The starting design is a helical minibinder of 94 residues, and its target is a monofunctional glycosyltransferase from Halomonadaceae.

Target sequence: MATWNSQERAKHRIMNKDISETIGGKPKLLIDIKGWLIYFNLIVDIIISHSRKTQNTTSLWIENDLTKFEKAVLTIEDKRYFKHAGIDFYCAPRILKQLIMKKRLGGISTIEQQYVRTVINKKERTIKRKSHEMILSWLITKRLTKKAVLRSYLSSAYFGYKLNSCDDASLLIFRRSAVELDQEQSAILASLLVYPLPKQIVNTIKNEEAYKYKYADDFFNFTAQEAPNWTKKIRVRKEYTQRLIQAKKT

Starting design: DEEEEEFGEDLAEYVLIYLGLAEYTGDPDVFEDPEEIEEVFNSSPEGRKIWNEHIREKIKELREQRSFFRRFFRLLEELVDRYSDDRDRRRRRR

This is the structural model for those sequences.
């Protein structure tokens, strides 16, 4: 396991800066505008650098048009992706209700917000982090196209144990890259963003020499034996995704 | 107590950043009316308490700083845009 070097330690300290802090009852943002400008610009540079390094690391980057997999992800994760600039203000009442009730802060995030979390790799889910995430998600849209953000995210997101890109997961499960998947397979892969493939399933698939081709039914029959509760969750989410895709066509 | 006070202050600042950014970006679907925000808080006893104790006066105070937030977001956008392609194009061909 690598230890942090001095540059990584400096980045870590910068990323922990808290925009919502107050001094004398006023937000620190109002007092230290230059410090916050420097802070956000540095974090944006980190995110842009990460995106540049993920380019061409998966099959998605070859395609000019959105793939069936990308469409499935947008349908279930960020229906209004091409209409907003990193923050979907249409979702504000639901988000605010979750915050008031002190419920989990996940589940209503734009692709940009999900990508920011992926790069920053912070597990704390406080209101303070949500505030930073909101600004960062908006800012990266000034430097990256919507397609680039989506593909950077899917080329680096967690799909399961040691599966850190859409193609890692797609090749393991279906022996095909994400761009080659049909609609049902795409819906399964998209569901892993919420219900990542557990370690036991990944290890079992890797150790199975007879596992040469897996279609959706074969995959579910296989996983139901090892992880029946997880399998039920994926089936439900896949079916919901497929219904939403079909509804858009009508 | 102090933890609940900090939560209320954090939530008030989240709402203000949201309102400021929503106004700055000018998204036609934006949910920016302060009365609609208050209505969400007032939809439950927990929300109403947080509103009365932490949010109402804090938001009013911070909203008086609207021109500051507009300037902040503009400066930030301009700074981030400066690292776009225009200056990198000048360095090519040397």

The binder lies against a largely hydrophobic, helical face of the target. Its first helix runs past the target's Ile127, Met134 and Trp138, while the following loop and second helix cover target residues from Phe89 to Ile100. Its third helix rests on the target's Leu37, Phe40 and Leu139. All structures and binding effects described here come from computer prediction, not laboratory testing.

Each step changes the running best, initially the starting design, and all changes are to binder residues.

## Step 1: E6L/I37K

The binder's Glu6 grazes the target's Lys128, and its Ile37 has no stable contact. With E6L/I37K included, the binder is predicted to underperform the running best by far. No reliable binding position emerges, so the cause is unclear.

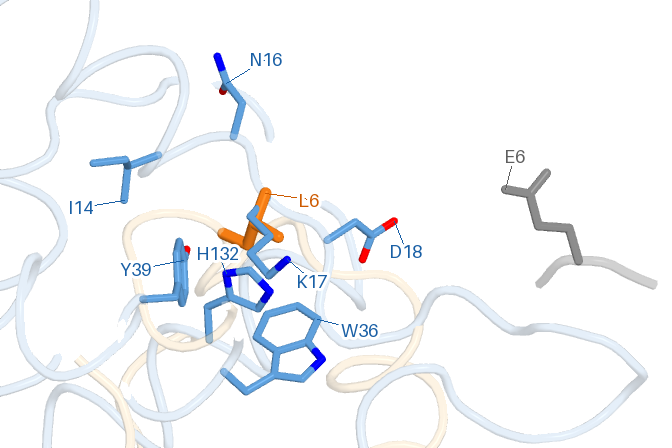
E6L, overlaid on the earlier pose near the target's Lys17, Trp36 and His132, with the old side chain gray, the new one orange and target residues blue. Throughout, dashed lines are the polar contacts of just the one model drawn; the text goes by what most predictions agree on, which may be fewer bonds.

## Step 2: K58R/K60R

Lys58 and Lys60, in the binder's third helix, do not engage the target. In a word, the prediction for K58R/K60R is neutral. Neither arginine finds a partner, and keeping the same charge away from the interface probably alters little. The running best stays.

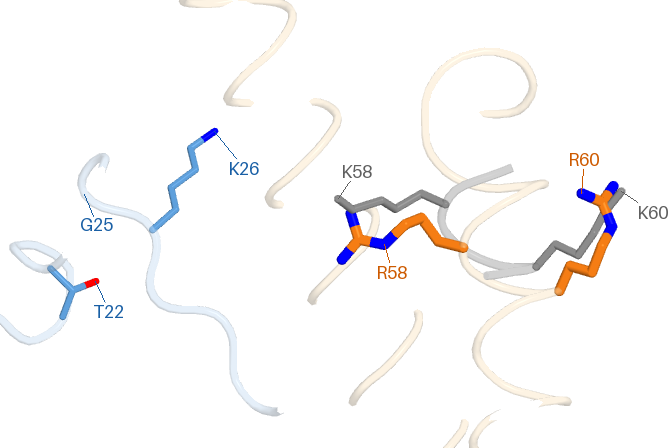
K58R/K60R, with the target's Thr22, Gly25 and Lys26.

## Step 3: R71K/L76R

The binder's Arg71 makes no lasting contact, but its Leu76 nestles among the target's Leu37, Phe40 and Leu139. After R71K/L76R, the modelled binder holds on far more loosely than the running best. Its placement becomes uncertain. Burying a charge in that oily pocket is the likely problem, although neither change is tested alone.

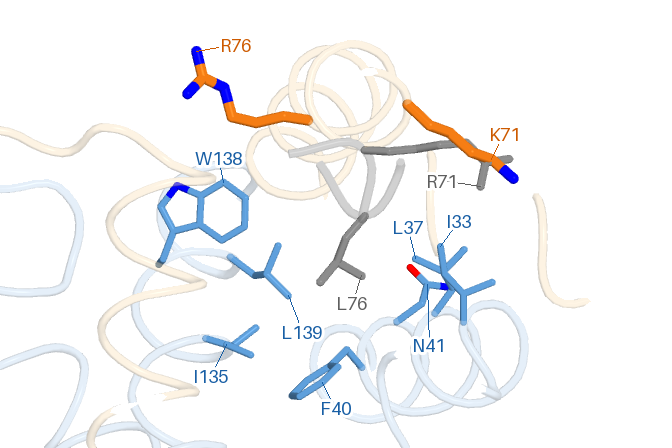
R71K/L76R, overlaid on the earlier pose near the target's Leu37, Phe40 and Leu139.

## Step 4: F7H/Y18L

In the binder's first helix, Phe7 leans on the target's Lys102 and Ile127. Its Tyr18 touches the target's Phe89, Ala92 and Met134 and hydrogen-bonds to the Phe89 backbone. With F7H/Y18L, the binder is expected to outbind the running best, and both changes are carried forward.

The new His7 keeps the target's Lys102, gives up Ile127 and hydrogen-bonds to the Leu99 backbone. The binder's Leu18 loses the tyrosine's hydrogen bond but retains its neighbours. Nearby, the binder's Tyr14 gains the target's Leu96, and its Leu21 gains Met134. A polar ring at the edge and a smaller hydrophobic residue within may seat the helix better, but their contributions cannot be separated.

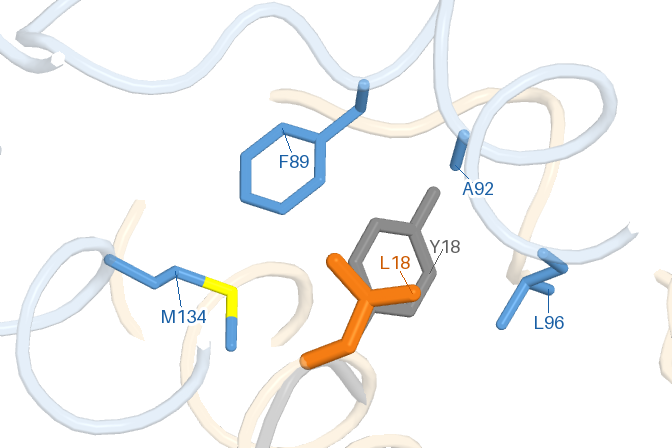
Y18L, with the target's Phe89, Ala92, Leu96 and Met134.

## Step 5: A22D/F31A

The binder's Ala22 and loop residue Phe31 both touch the target's Phe89, and Phe31 also reaches Ala92. The computed verdict on A22D/F31A is much worse. The model cannot place the binder with confidence. Putting a charge beside the target's aromatic ring while removing a large side chain plausibly undoes this hydrophobic cluster.

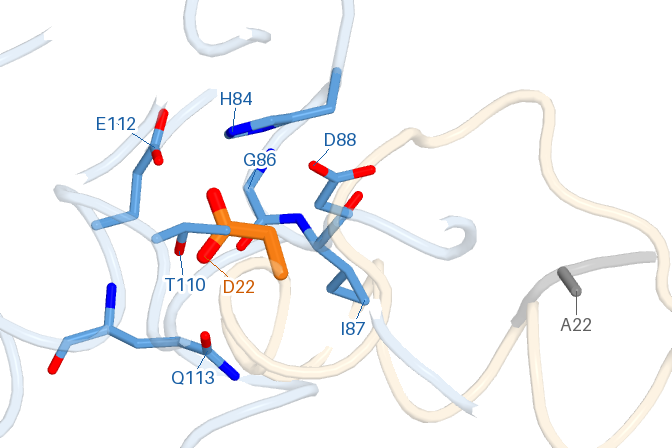
A22D, overlaid on the earlier pose near the target's His84, Ile87 and Asp88.

## Step 6: F31Y/I50V

The binder's Phe31 covers the target's Phe89 and Ala92, while its Ile50 just brushes Ile100. After F31Y/I50V, the predicted grip is far looser than the running best's.

The new Tyr31 trades the target's Phe89 for Pro93, and Val50 has no steady partner. The binder's third helix also loses contact with the target's Leu29, Leu30 and Met101. The hydroxyl may suit this nonpolar patch poorly, or the shorter valine may weaken the binder's own packing.

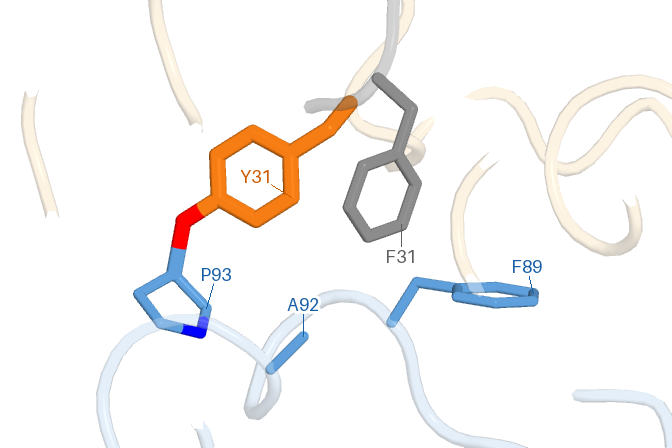
F31Y, with the target's Phe89, Ala92 and Pro93.

## Step 7: F41I/L75M

Phe41, in the binder's second helix, lies against the target's Leu96 and Ile100, and the binder's Leu75 meets the target's Leu37. Carrying F41I/L75M, the binder is predicted to fall far behind the running best.

The new Ile41 reaches only the target's Ile100, while Met75 adds the target's Ile33. The binder's Glu46 also leaves the target's Met101. Losing the broad ring may cost more than a flexible methionine recovers.

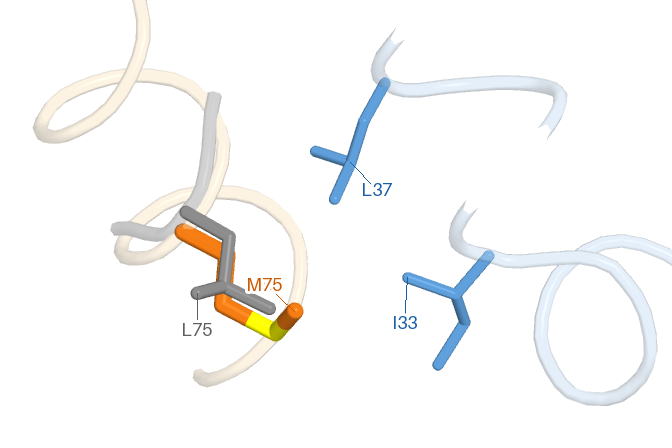
L75M, with the target's Ile33 and Leu37.

## Step 8: L21F/E77Y

The binder's Leu21 fits among the target's Ile87, Met134, Ile135 and Trp138. Its Glu77 touches the target's Trp138 and forms a salt bridge with Lys142. Summed up, L21F/E77Y is predicted to be far worse.

The new Phe21 adds the target's Phe89, but the binder's Ala22 loses that residue and its Thr25 loses Trp138. Tyr77 keeps the glutamate's neighbours without the salt bridge. Crowding and the missing charge pair are both plausible causes.

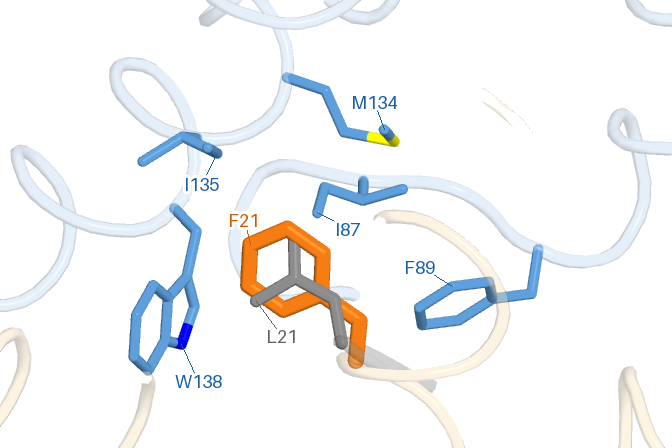
L21F, with the target's Ile87, Phe89, Met134 and Trp138.

## Step 9: V30Y/V80M

The binder's Val30 touches the target's Phe89 and Pro93, and its Val80 meets Val44, Leu139 and Arg143. After V30Y/V80M, the binder is expected to hold on about as tightly as the running best, which stays in place.

The new Tyr30 exchanges the target's Pro93 for Tyr90, and Met80 extends to the target's Asn41 and Lys142. Both sites seem to have spare room, with no evident reward for filling it.

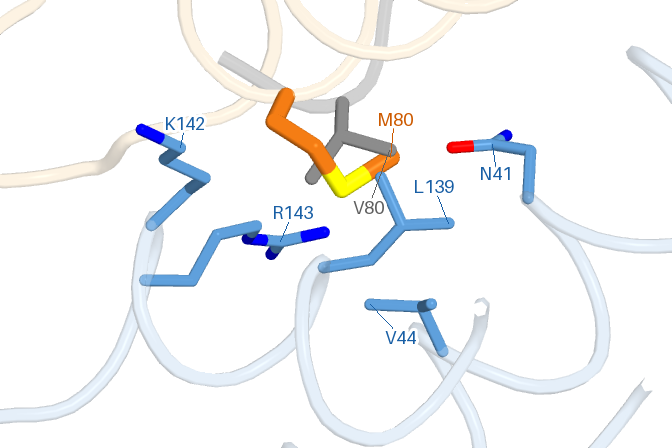
V80M, with the target's Asn41, Val44, Leu139, Lys142 and Arg143.

## Step 10: H7P/D27W

The binder's His7 hydrogen-bonds to the target's Leu99 backbone and touches Lys102, while its Asp27 sits against Phe89. With H7P/D27W, the binder is predicted to underperform the running best.

The new Pro7 only skims the target's Lys102 and Ile127. Trp27 still meets the target's Phe89, which loses the binder's Val30 and gains its Leu21. Proline cannot donate the hydrogen bond and may disturb the helix, which could explain the decline.

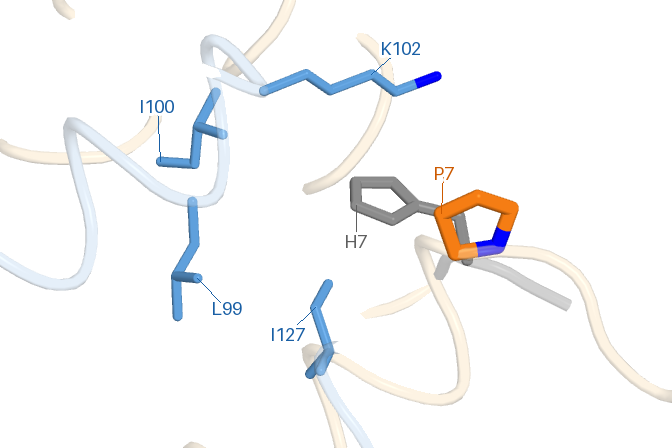
H7P, with the target's Leu99, Ile100, Lys102 and Ile127.

## Step 11: Y14I/I37Y

The binder's Tyr14 spans the target's Leu96, Leu99, Ile127, Lys130, Ser131 and Met134, whereas its Ile37 only grazes Leu96. In a word, the prediction for Y14I/I37Y is worse.

The new Ile14 retains just the target's Met134, and Tyr37 presses on the target's Leu96. The binder shifts, and its Asp10 loses a salt bridge to the target's Lys128. Isoleucine is probably too short to fill the tyrosine's site, though the added bulk at binder position 37 may contribute.

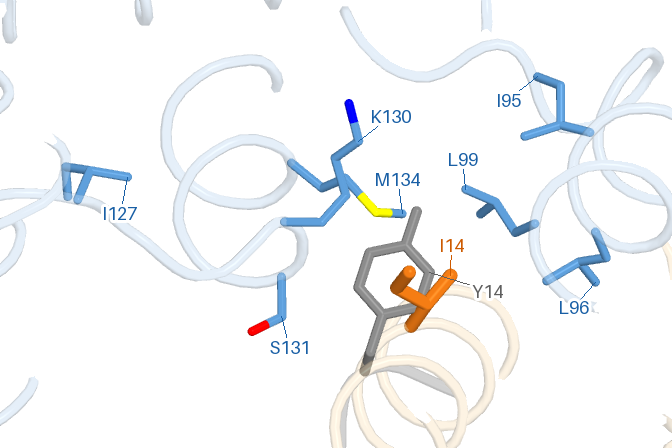
Y14I, with the target's Leu96, Leu99, Ile127 and Met134.

## Step 12: E13L/S44N

The binder's Glu13 touches the target's Pro27, and its Ser44 lightly meets Ile100 and Met101. After E13L/S44N, the modelled hold is looser than the running best's.

The new Leu13 finds no steady partner, while Asn44 behaves much like the serine. The salt bridge from the binder's Asp10 to the target's Lys128 disappears, as do contacts with the target's Leu29 and Met101. Removing an acid near this lysine-rich surface may be unfavourable.

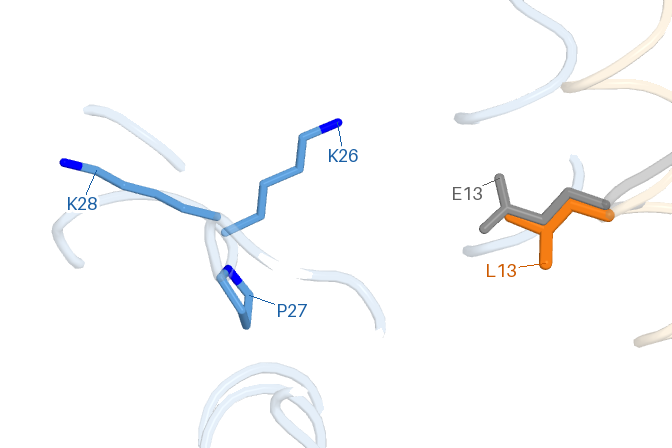
E13L, with the target's Lys26, Pro27 and Lys28.

## Step 13: E46P/D85V

In the binder's third helix, Glu46 rests on the target's Met101, and Asp85 has no regular contact. With E46P/D85V, the binder is predicted to track the running best closely, so neither change is kept here. Pro46 preserves the contact, and Val85 makes none. The proline is probably tolerated because it falls at the start of a helix.

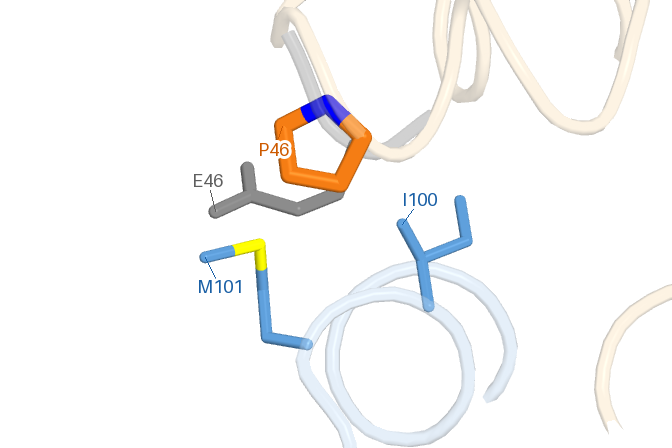
E46P, with the target's Ile100 and Met101.

## Step 14: E6W/L21F

In the running best, Glu6 forms a salt bridge with the target's Lys128, and the binder's Leu21 sits among the target's Ile87, Met134, Ile135 and Trp138. The computed verdict on E6W/L21F is far worse, with no dependable binding position. Both variants containing L21F fare badly, as do both that replace Glu6 with a hydrophobic residue. Either change could be responsible.

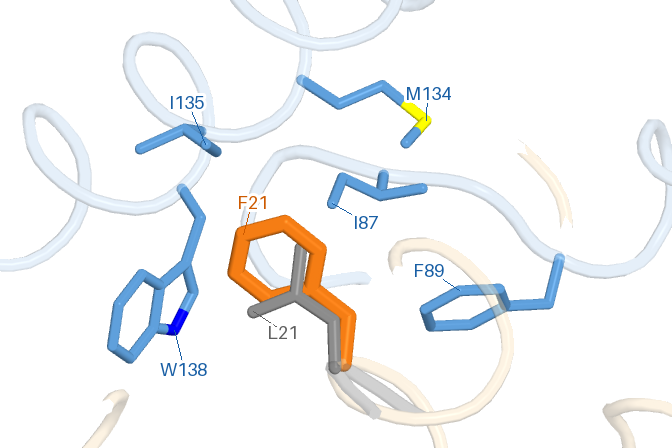
L21F, with the target's Ile87, Met134, Ile135 and Trp138.

## Step 15: I37L/D85V

The binder's Ile37 lightly touches the target's Leu96, and its Asp85 has no steady partner. After I37L/D85V, the binder is predicted to hold on more tightly than the running best, and both changes are carried forward.

The binder's new Leu37 still only grazes the target's Leu96, and its Val85 remains free, but its Phe31 now also reaches that leucine. The changed residues' own contacts do not explain the gain. D85V was part of a neutral pair earlier, which hints at a subtle repacking by I37L without proving it.

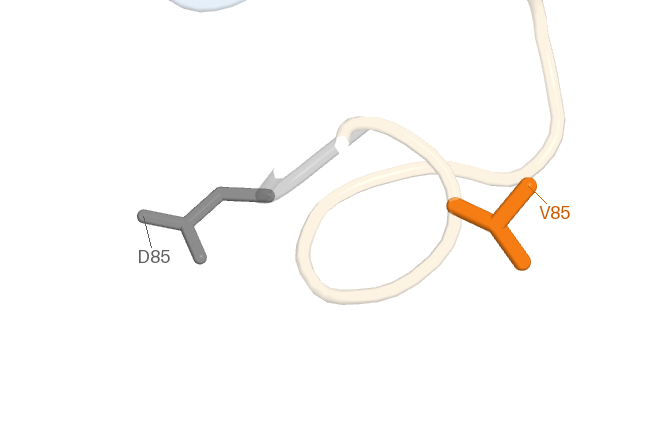
D85V, with the old binder overlaid on the new pose and no target residue close enough to draw.

## Step 16: F68L/L79D

The binder's Phe68 lies on the target's Leu30 and Ile33, and its Leu79 touches Asn41. With F68L/L79D, the binder is expected to underperform the running best.

The new Leu68 adds the target's Ile31, and Asp79 hydrogen-bonds to the target's Asn41, but the binder adopts a different pose. These gains may not offset losing an aromatic ring and placing a charge beside a hydrophobic surface.

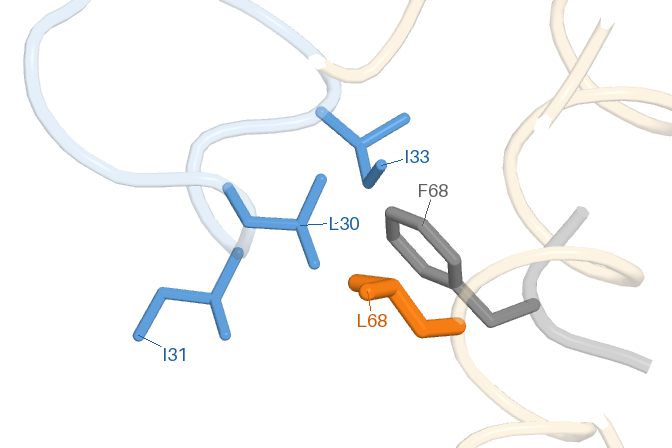
F68L, with the target's Leu30, Ile31 and Ile33.

## The resulting design

The best design overall comes from step 15 and carries F7H/Y18L/I37L/D85V. It is predicted to bind far better than the starting design, with a confidently modelled interface.

Final design: DEEEEEHGEDLAEYVLILLGLAEYTGDPDVFEDPEELEEVFNSSPEGRKIWNEHIREKIKELREQRSFFRRFFRLLEELVDRYSVDRDRRRRRR

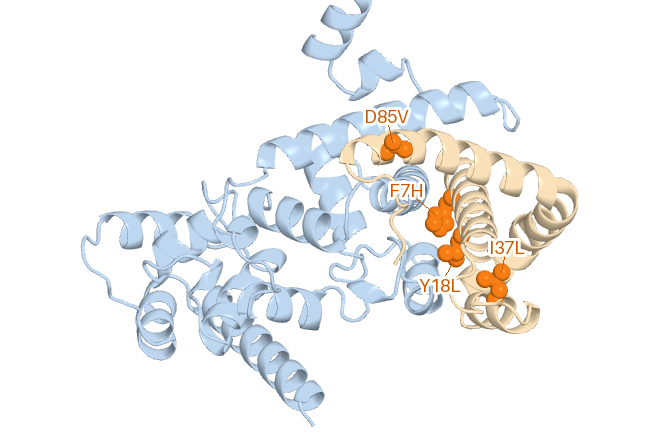
The final complex, with the target pale blue, the binder pale orange and side chains that differ from the start as orange spheres.

## What this target wants

The predictions favor well-fitted hydrophobic side chains at the centre of the interface, though paired changes leave each position's role an inference. On the binder's first helix, that means a large aromatic at 14, leucines at 18 and 21 against the target's Met134, and a small nonpolar residue at 22. Binder phenylalanines at 31 and 41 cover the target's helix from Ala92 to Ile100, with leucine nearby at 37. On the binder's third helix, Phe68, Phe72, Phe73 and Leu76 meet the hydrophobic surface around the target's Ile33, Phe40 and Trp138.

At the rim, the predictions favor polar partners. Histidine at binder position 7 bonds to the target's backbone, acids at binder positions 6, 10 and 13 lie near the target's Lys128, and the binder's Glu77 pairs with the target's Lys142. Binder positions 30, 46, 58, 60 and 80 appear tolerant.

The predictions argue against charges at binder positions 22 and 76, extra bulk at 21, smaller replacements for the contacting aromatics at 14, 31, 41 and 68, and hydrophobic replacements for the rim acids at 6, 13 and 77.